Designing a minibinder against sulfide:quinone oxidoreductase

The target is a sulfide:quinone oxidoreductase from Alphaproteobacteria, possibly a single domain of it. The site spans helices and loops, mixing nonpolar side chains, charged residues and exposed backbone.

Target sequence: MMDIRKIDDRISVSPQIEPGDVAELAAQGYRSIICNRPDGEEAGQPDHAQIAAAAEEAGLTFVTLPVTPGQMNAALVAEFGAAMEQLPTPVLAYCRSGTRSATAWALSQSGRKGRDEILLAARQAGYDLSGIAGALRDPG

Starting binder, 65 residues: MTIEEFLEIFNREMNKAERAELKEQGIDPSDDEKAREVLDKAFDKFVPSFAPVLRREQREQRRRR

The predicted pose of the binder on its target:
Amino acid sequence: MMDIRKIDDRISVSPQIEPGDVAELAAQGYRSIICNRPDGEEAGQPDHAQIAAAAEEAGLTFVTLPVTPGQMNAALVAEFGAAMEQLPTPVLAYCRSGTRSATAWALSQSGRKGRDEILLAARQAGYDLSGIAGALRDPG
Amino acid sequence: MTIEEFLEIFNREMNKAERAELKEQGIDPSDDEKAREVLDKAFDKFVPSFAPVLRREQREQRRRR
Repeated sequence: MMDIRKIDDRISVSPQIEPGDVAELAAQGYRSIICNRPDGEEAGQPDHAQIAAAAEEAGLTFVTLPVTPGQMNAALVAEFGAAMEQLPTPVLAYCRSGTRSATAWALSQSGRKGRDEILLAARQAGYDLSGIAGALRDPG
Repeated sequence: MTIEEFLEIFNREMNKAERAELKEQGIDPSDDEKAREVLDKAFDKFVPSFAPVLRREQREQRRRR
């Protein structure tokens, strides 16, 4: 059973999904999937290619933007932001628990959405990102 | 603080938190699969606890500059 954590109208995050979940994402109206989880993190973890194949069959756009804990970089954050501007929405982004996906999203929206708006949207989805509040900048 | 400066501090402190978690659980860092599972979960614990660390770093940068 999928555990979808809605951030706003354009993006939700989730813990690890299975290839069999992808048809349900399509049925719920998701148009794109972002995989933020590097392959090989956990025994039994589906490779991103298995999810990508299921996405192709279901007509969803699929991209990978792997986030390794302790190795998040500015290029990754910029790529996540670009994906949000270019991919068909709504987007489902996943990693192991959704936290890395939510963190990357929040950082990518810095300067584009208000800091409190970003933090509230993440909190609404179940993610306490107050620890990175100091890195988020209001528009302007 | 630039995004690059933020991420340098964030990654450094995350790596410290990961090492501490492995030690707490008695997991050999060379056991790649077990270590990766622990490090992945440590991220969830780390993010909410990072605010005091970042505030301290920002104060120190101001004092050093």

The binder's first helix lies against target G70 to A74 and I132, while its second runs past target E41 and R96 to T103. None of these binders has been made or tested, and all structures and binding effects are predictions. Each variant is built on and compared with the baseline, the best design so far.

Q: How does N11→L/D40→W alter the interaction between binder and target?

A: The predicted interaction is greatly diminished. In the baseline, binder N11 hydrogen-bonds to the backbone of target Q71 and M72, and binder D40 forms salt bridges with target R37, R96 and R100. Neither replacement side chain can make those bonds, but the variant cannot be placed reliably, and the two effects cannot be separated.

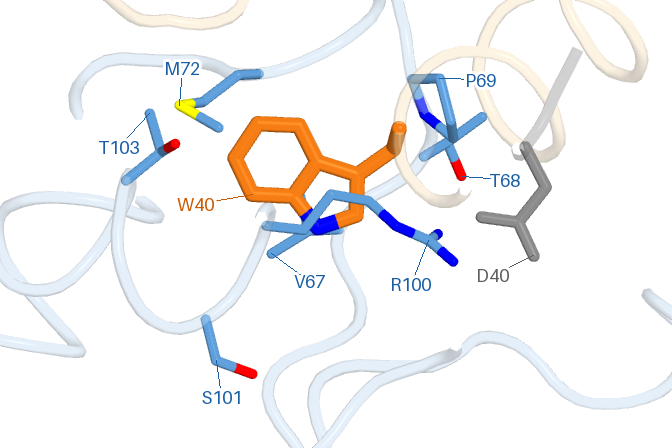
D40→W laid onto the earlier pose near target P69, M72 and R100, with the old side chain gray, the new one orange and target residues blue. Each close-up shows one of several predicted models, with close polar atoms joined by dashes; some don't hold up in repeat predictions, and the text doesn't count them.

Q: Should I prioritize M1→V when choosing which binders to make?

A: There is no particular reason to, as predicted binding is about unchanged. The binder's terminal methionine has no lasting contact, and valine only grazes target G134 and R137. The baseline stays.

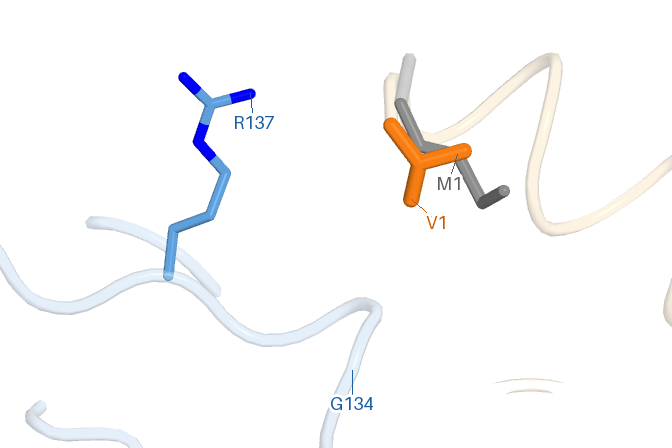
M1→V beside target G134 and R137.

Q: Is D40→A likely to harm binding?

A: No, it is predicted to help, and it becomes the baseline. This second-helix position gives up its salt bridges but also stops holding a negative charge near target E41. Binder M14 and E18 gain contact with target P69, and binder E37 gains a backbone hydrogen bond to target E41. A small, neutral side chain may let the surfaces settle together.

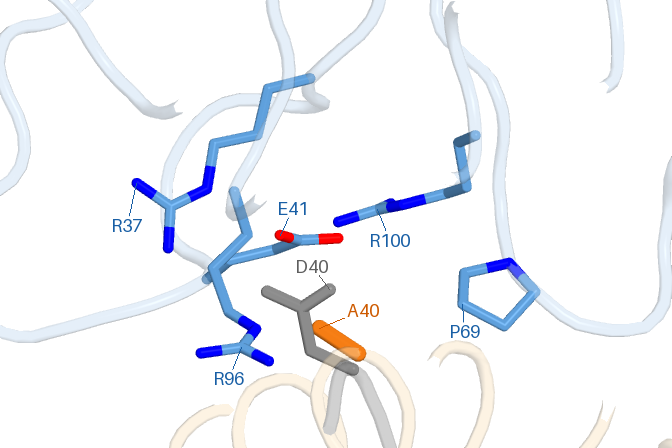
D40→A among target R37, E41, R96 and R100.

Q: How does L7→P compare with the baseline in affinity?

A: Its predicted affinity falls far short. Binder L7 rests against target M72, N73 and A74, whereas the proline variant has no dependable bound arrangement. Proline probably both removes that packing and disrupts the first helix.

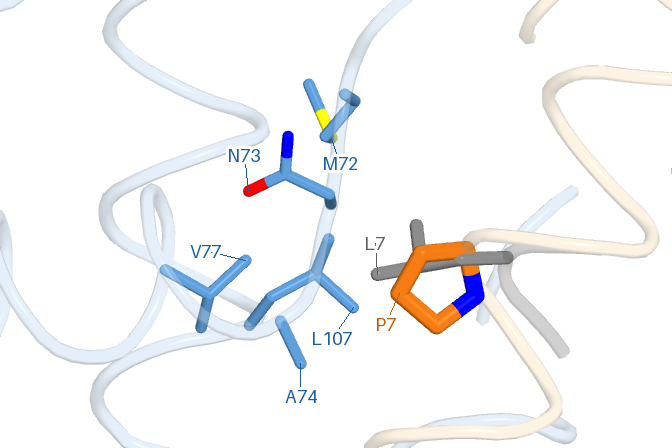
L7→P near target M72, N73 and A74.

Q: For L39→R, what is the direction of any change in binding?

A: Upward: predicted binding improves, and the substitution is kept. Both side chains only brush target P69 from the second helix, while binder M14 and L54 lose contacts. The contacts do not explain the gain.

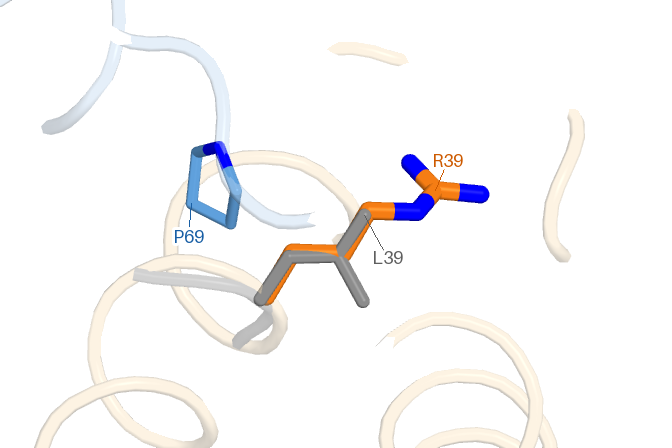
L39→R beside target P69.

Q: With A40→F/F43→T, does the binder become less sticky toward the target?

A: Yes, it is predicted to be far less sticky. Binder F43 normally nestles among target P69, T99, R100 and T103, with binder A40 lightly touching nearby. Lost ring packing, crowding at position 40 or both could be responsible, but the variant yields no trustworthy complex to inspect.

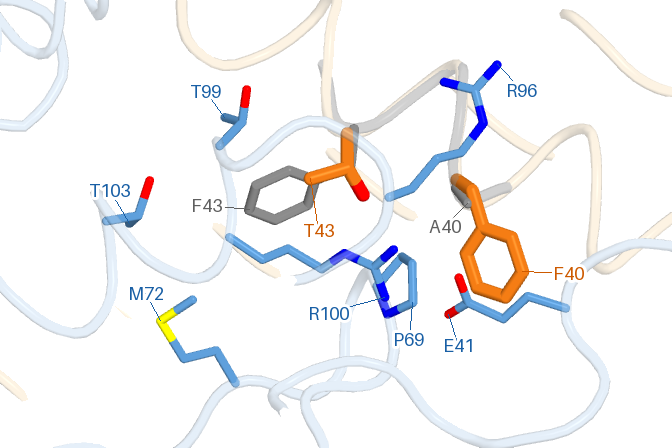
A40→F/F43→T near target P69, R96, T99 and R100.

Q: How does F43→L alter the interaction?

A: The modelled interaction is diminished. Leucine keeps contact with target P69, T99 and R100 but does not reach T103. It is still nonpolar, yet it probably fills the space less fully than the ring.

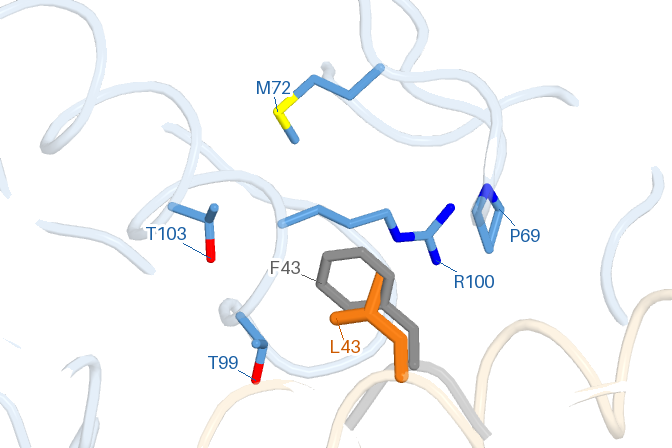
F43→L among target P69, T99, R100 and T103.

Q: Should I prioritize F43→D?

A: No, predicted binding falls sharply. Aspartate forms a salt bridge with target R100 but abandons the packing against P69, T99 and T103. The charge pair apparently cannot replace a broad nonpolar contact.

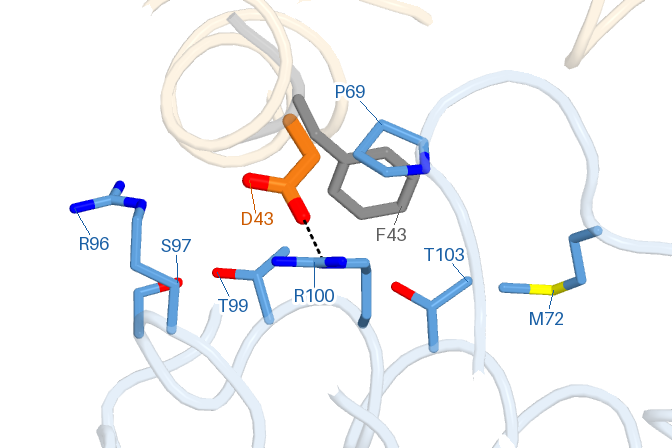
F43→D near target P69, R96 and R100.

Q: Is F43→Q likely to be harmful to binding?

A: Yes, it is predicted to be very harmful. Of the ring's target partners, glutamine retains only R100. Since neutral and charged polar residues both fare worse than leucine, this position seems to need nonpolar bulk.

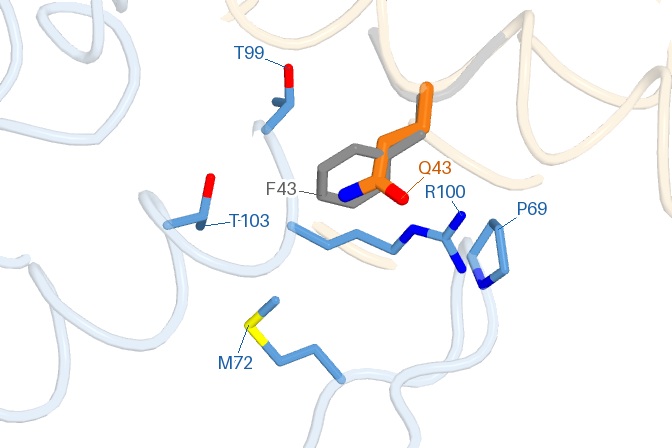
F43→Q among target P69, T99, R100 and T103.

Q: How does the affinity of I3→L/E33→Q compare with the baseline's?

A: It is predicted to outperform the baseline, and both substitutions carry forward. In the first helix, binder L3 keeps target V77 and trades L107 for A74. In the second, binder E33 only skims target E41, E42 and A43, whereas Q33 hydrogen-bonds to the E41 backbone. Removing a negative charge beside this acidic loop may help, although neither substitution is tried alone.

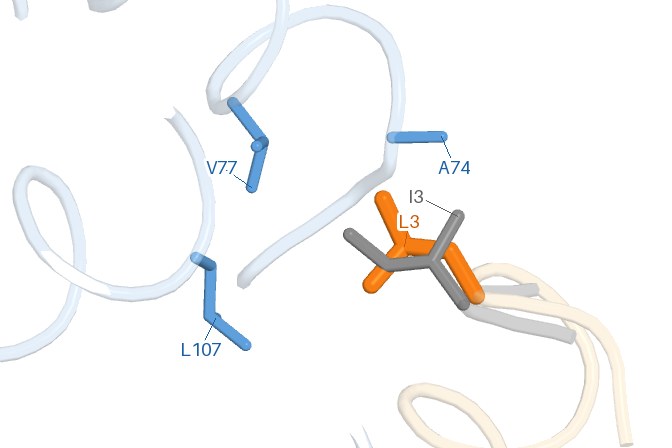
I3→L near target A74, V77 and L107.

Q: Which way, if at all, does M1→P/L54→F move binding?

A: Predicted binding moves upward, making this the baseline. Binder P1 gains a backbone hydrogen bond to target R137, where methionine has no stable contact. Neither residue at binder position 54 engages the target steadily. Other contacts shift, including the loss of binder F43's contact with target T103, so the source of the gain is uncertain.

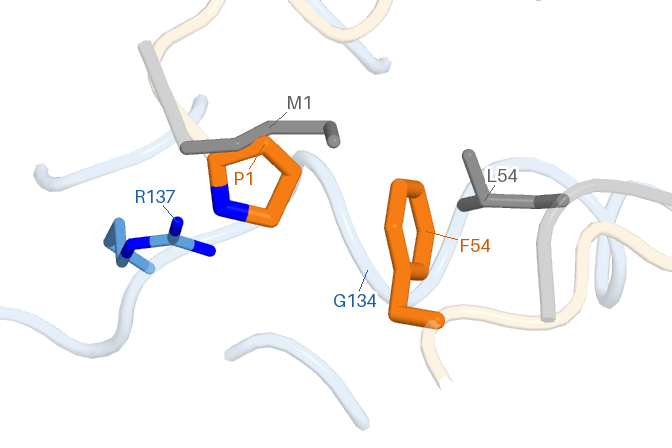
M1→P/L54→F with target G134 and R137.

Q: Does F6→Y/K41→D make the binder less sticky?

A: Yes, far less sticky in the prediction. In the first helix, binder Y6 retains packing against target I132 and A135 and adds a hydrogen bond to the G131 backbone. In the second, binder D41 replaces a like-charge approach to target R96 with a salt bridge. These favorable-looking contacts leave the loss unexplained, though burying tyrosine's hydroxyl might carry a cost.

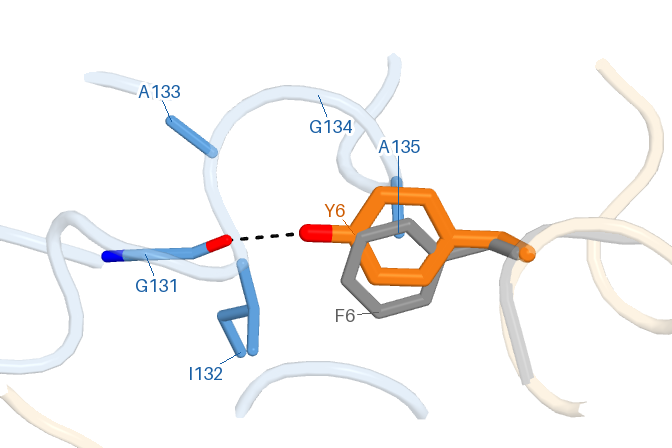
F6→Y beside target G131, I132 and A135.

Q: What does A51→E do to the interaction?

A: It leaves the predicted interaction essentially unaltered and is not kept. Neither side chain at this binder loop position makes a persistent target contact.

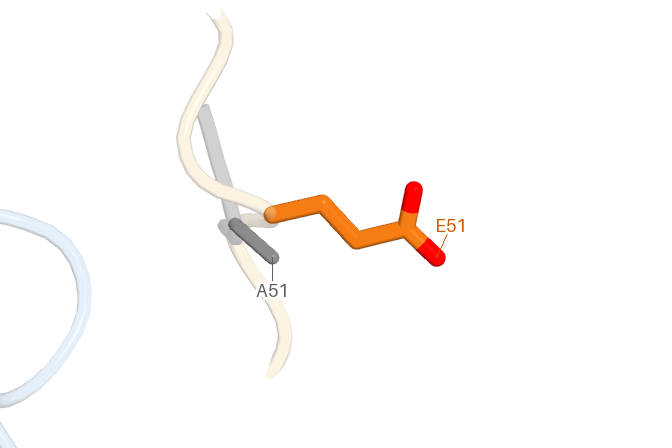
A51→E, with no target residue close enough to draw.

Q: Does Q33→R deserve priority?

A: Not particularly, since predicted binding is about the same, and Q33 stays. Arginine hydrogen-bonds to the backbone of target E42 instead of E41. A positive charge here brings no evident advantage, despite the acidic neighbors.

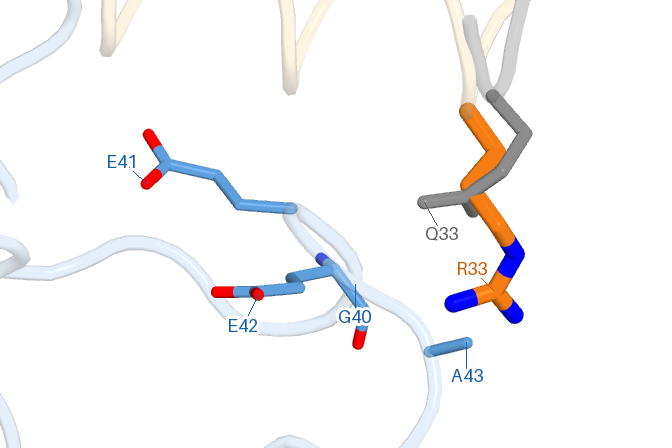
Q33→R beside target G40, E41, E42 and A43.

Q: Is K41→Q/P52→Y likely to hurt binding?

A: Yes, it is expected to hurt. Binder Q41 still lies against target R96, now without the like charge, but the binder loop loses the contact between its P52 and target G131. Replacing a rigid proline may loosen that loop, though either substitution could be responsible.

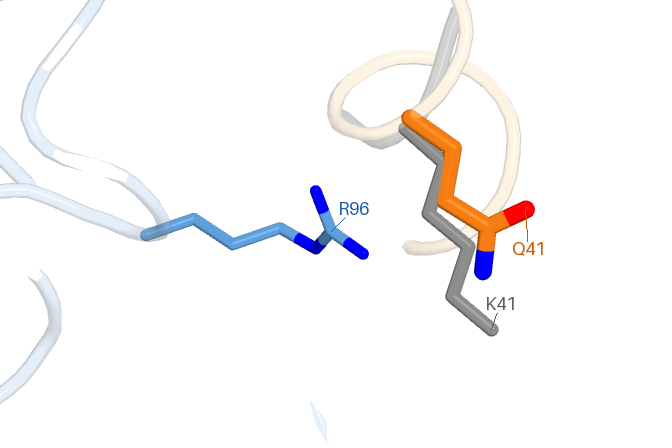
K41→Q beside target R96.

Q: How does R36→A measure up to the baseline in affinity?

A: The predicted affinities match closely, and R36 stays. Alanine loses the hydrogen bond to the backbone of target G40 but still touches target E41, suggesting that this bond from the second helix contributes little.

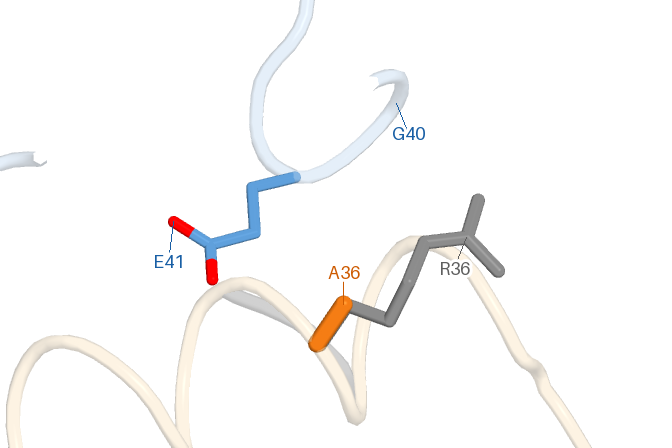
R36→A near target G40 and E41.

Q: For L7→E, what is the direction of any change in binding?

A: Downward: predicted binding deteriorates greatly. Glutamate hydrogen-bonds to the backbone of target A74 but loses leucine's contact with target M72. Binder L3 also loses its packing, and binder N11 its hydrogen bond to target Q71. A charge seems poorly suited to this closely packed stretch.

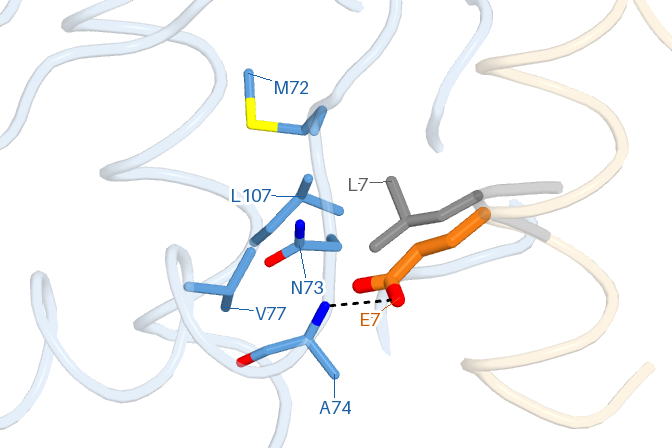
L7→E near target M72, N73, A74 and V77.

Q: With V47→K, does the binder become less sticky?

A: Yes, it is computed to be much less sticky. Binder V47 sits against target T99 from the second helix, while lysine finds no steady partner. A long, charged side chain probably cannot settle where a compact, nonpolar one fits.

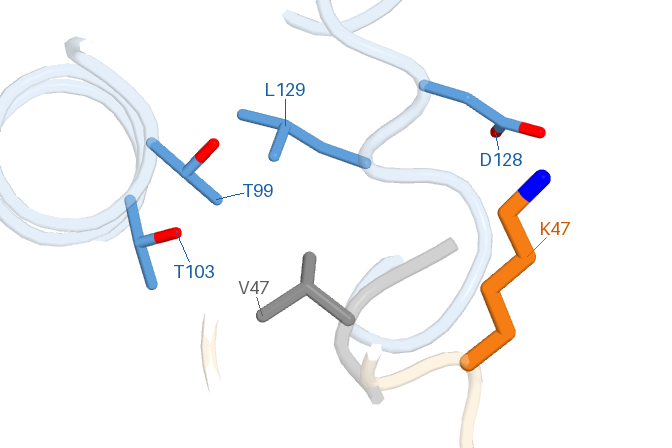
V47→K near target T99, D128 and L129.

The best design carries M1→P/I3→L/E33→Q/L39→R/D40→A/L54→F. It is predicted to bind far better than the starting binder, and its interface is modelled with confidence.

Final sequence: PTLEEFLEIFNREMNKAERAELKEQGIDPSDDQKAREVRAKAFDKFVPSFAPVFRREQREQRRRR

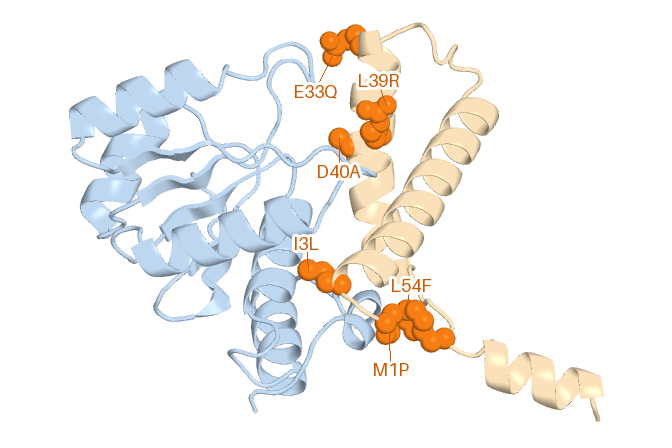
The final complex, with the target pale blue, the binder pale orange and side chains that differ from the start as orange spheres.

The predictions favor a nonpolar binder face, with leucine at 7 against target M72, phenylalanine at 43 against target P69, T99 and R100, and valine at 47 against target T99. Binder F6 and N11 also look worth keeping, though each is changed only alongside another residue. Binder D44 pairs with target R96 but is never varied.

Near the target's acidic loop, the predictions favor a small, neutral residue at binder position 40, while position 33 accepts glutamine or arginine and position 36 arginine or alanine. Binder R39 helps for unclear reasons, and P1, L3, Q33 and F54 are supported only as parts of pairs. The substitutions to avoid are proline or glutamate at 7, smaller or polar residues at 43, and lysine at 47. In these models, a new salt bridge or hydrogen bond does not make up for lost packing in the nonpolar face.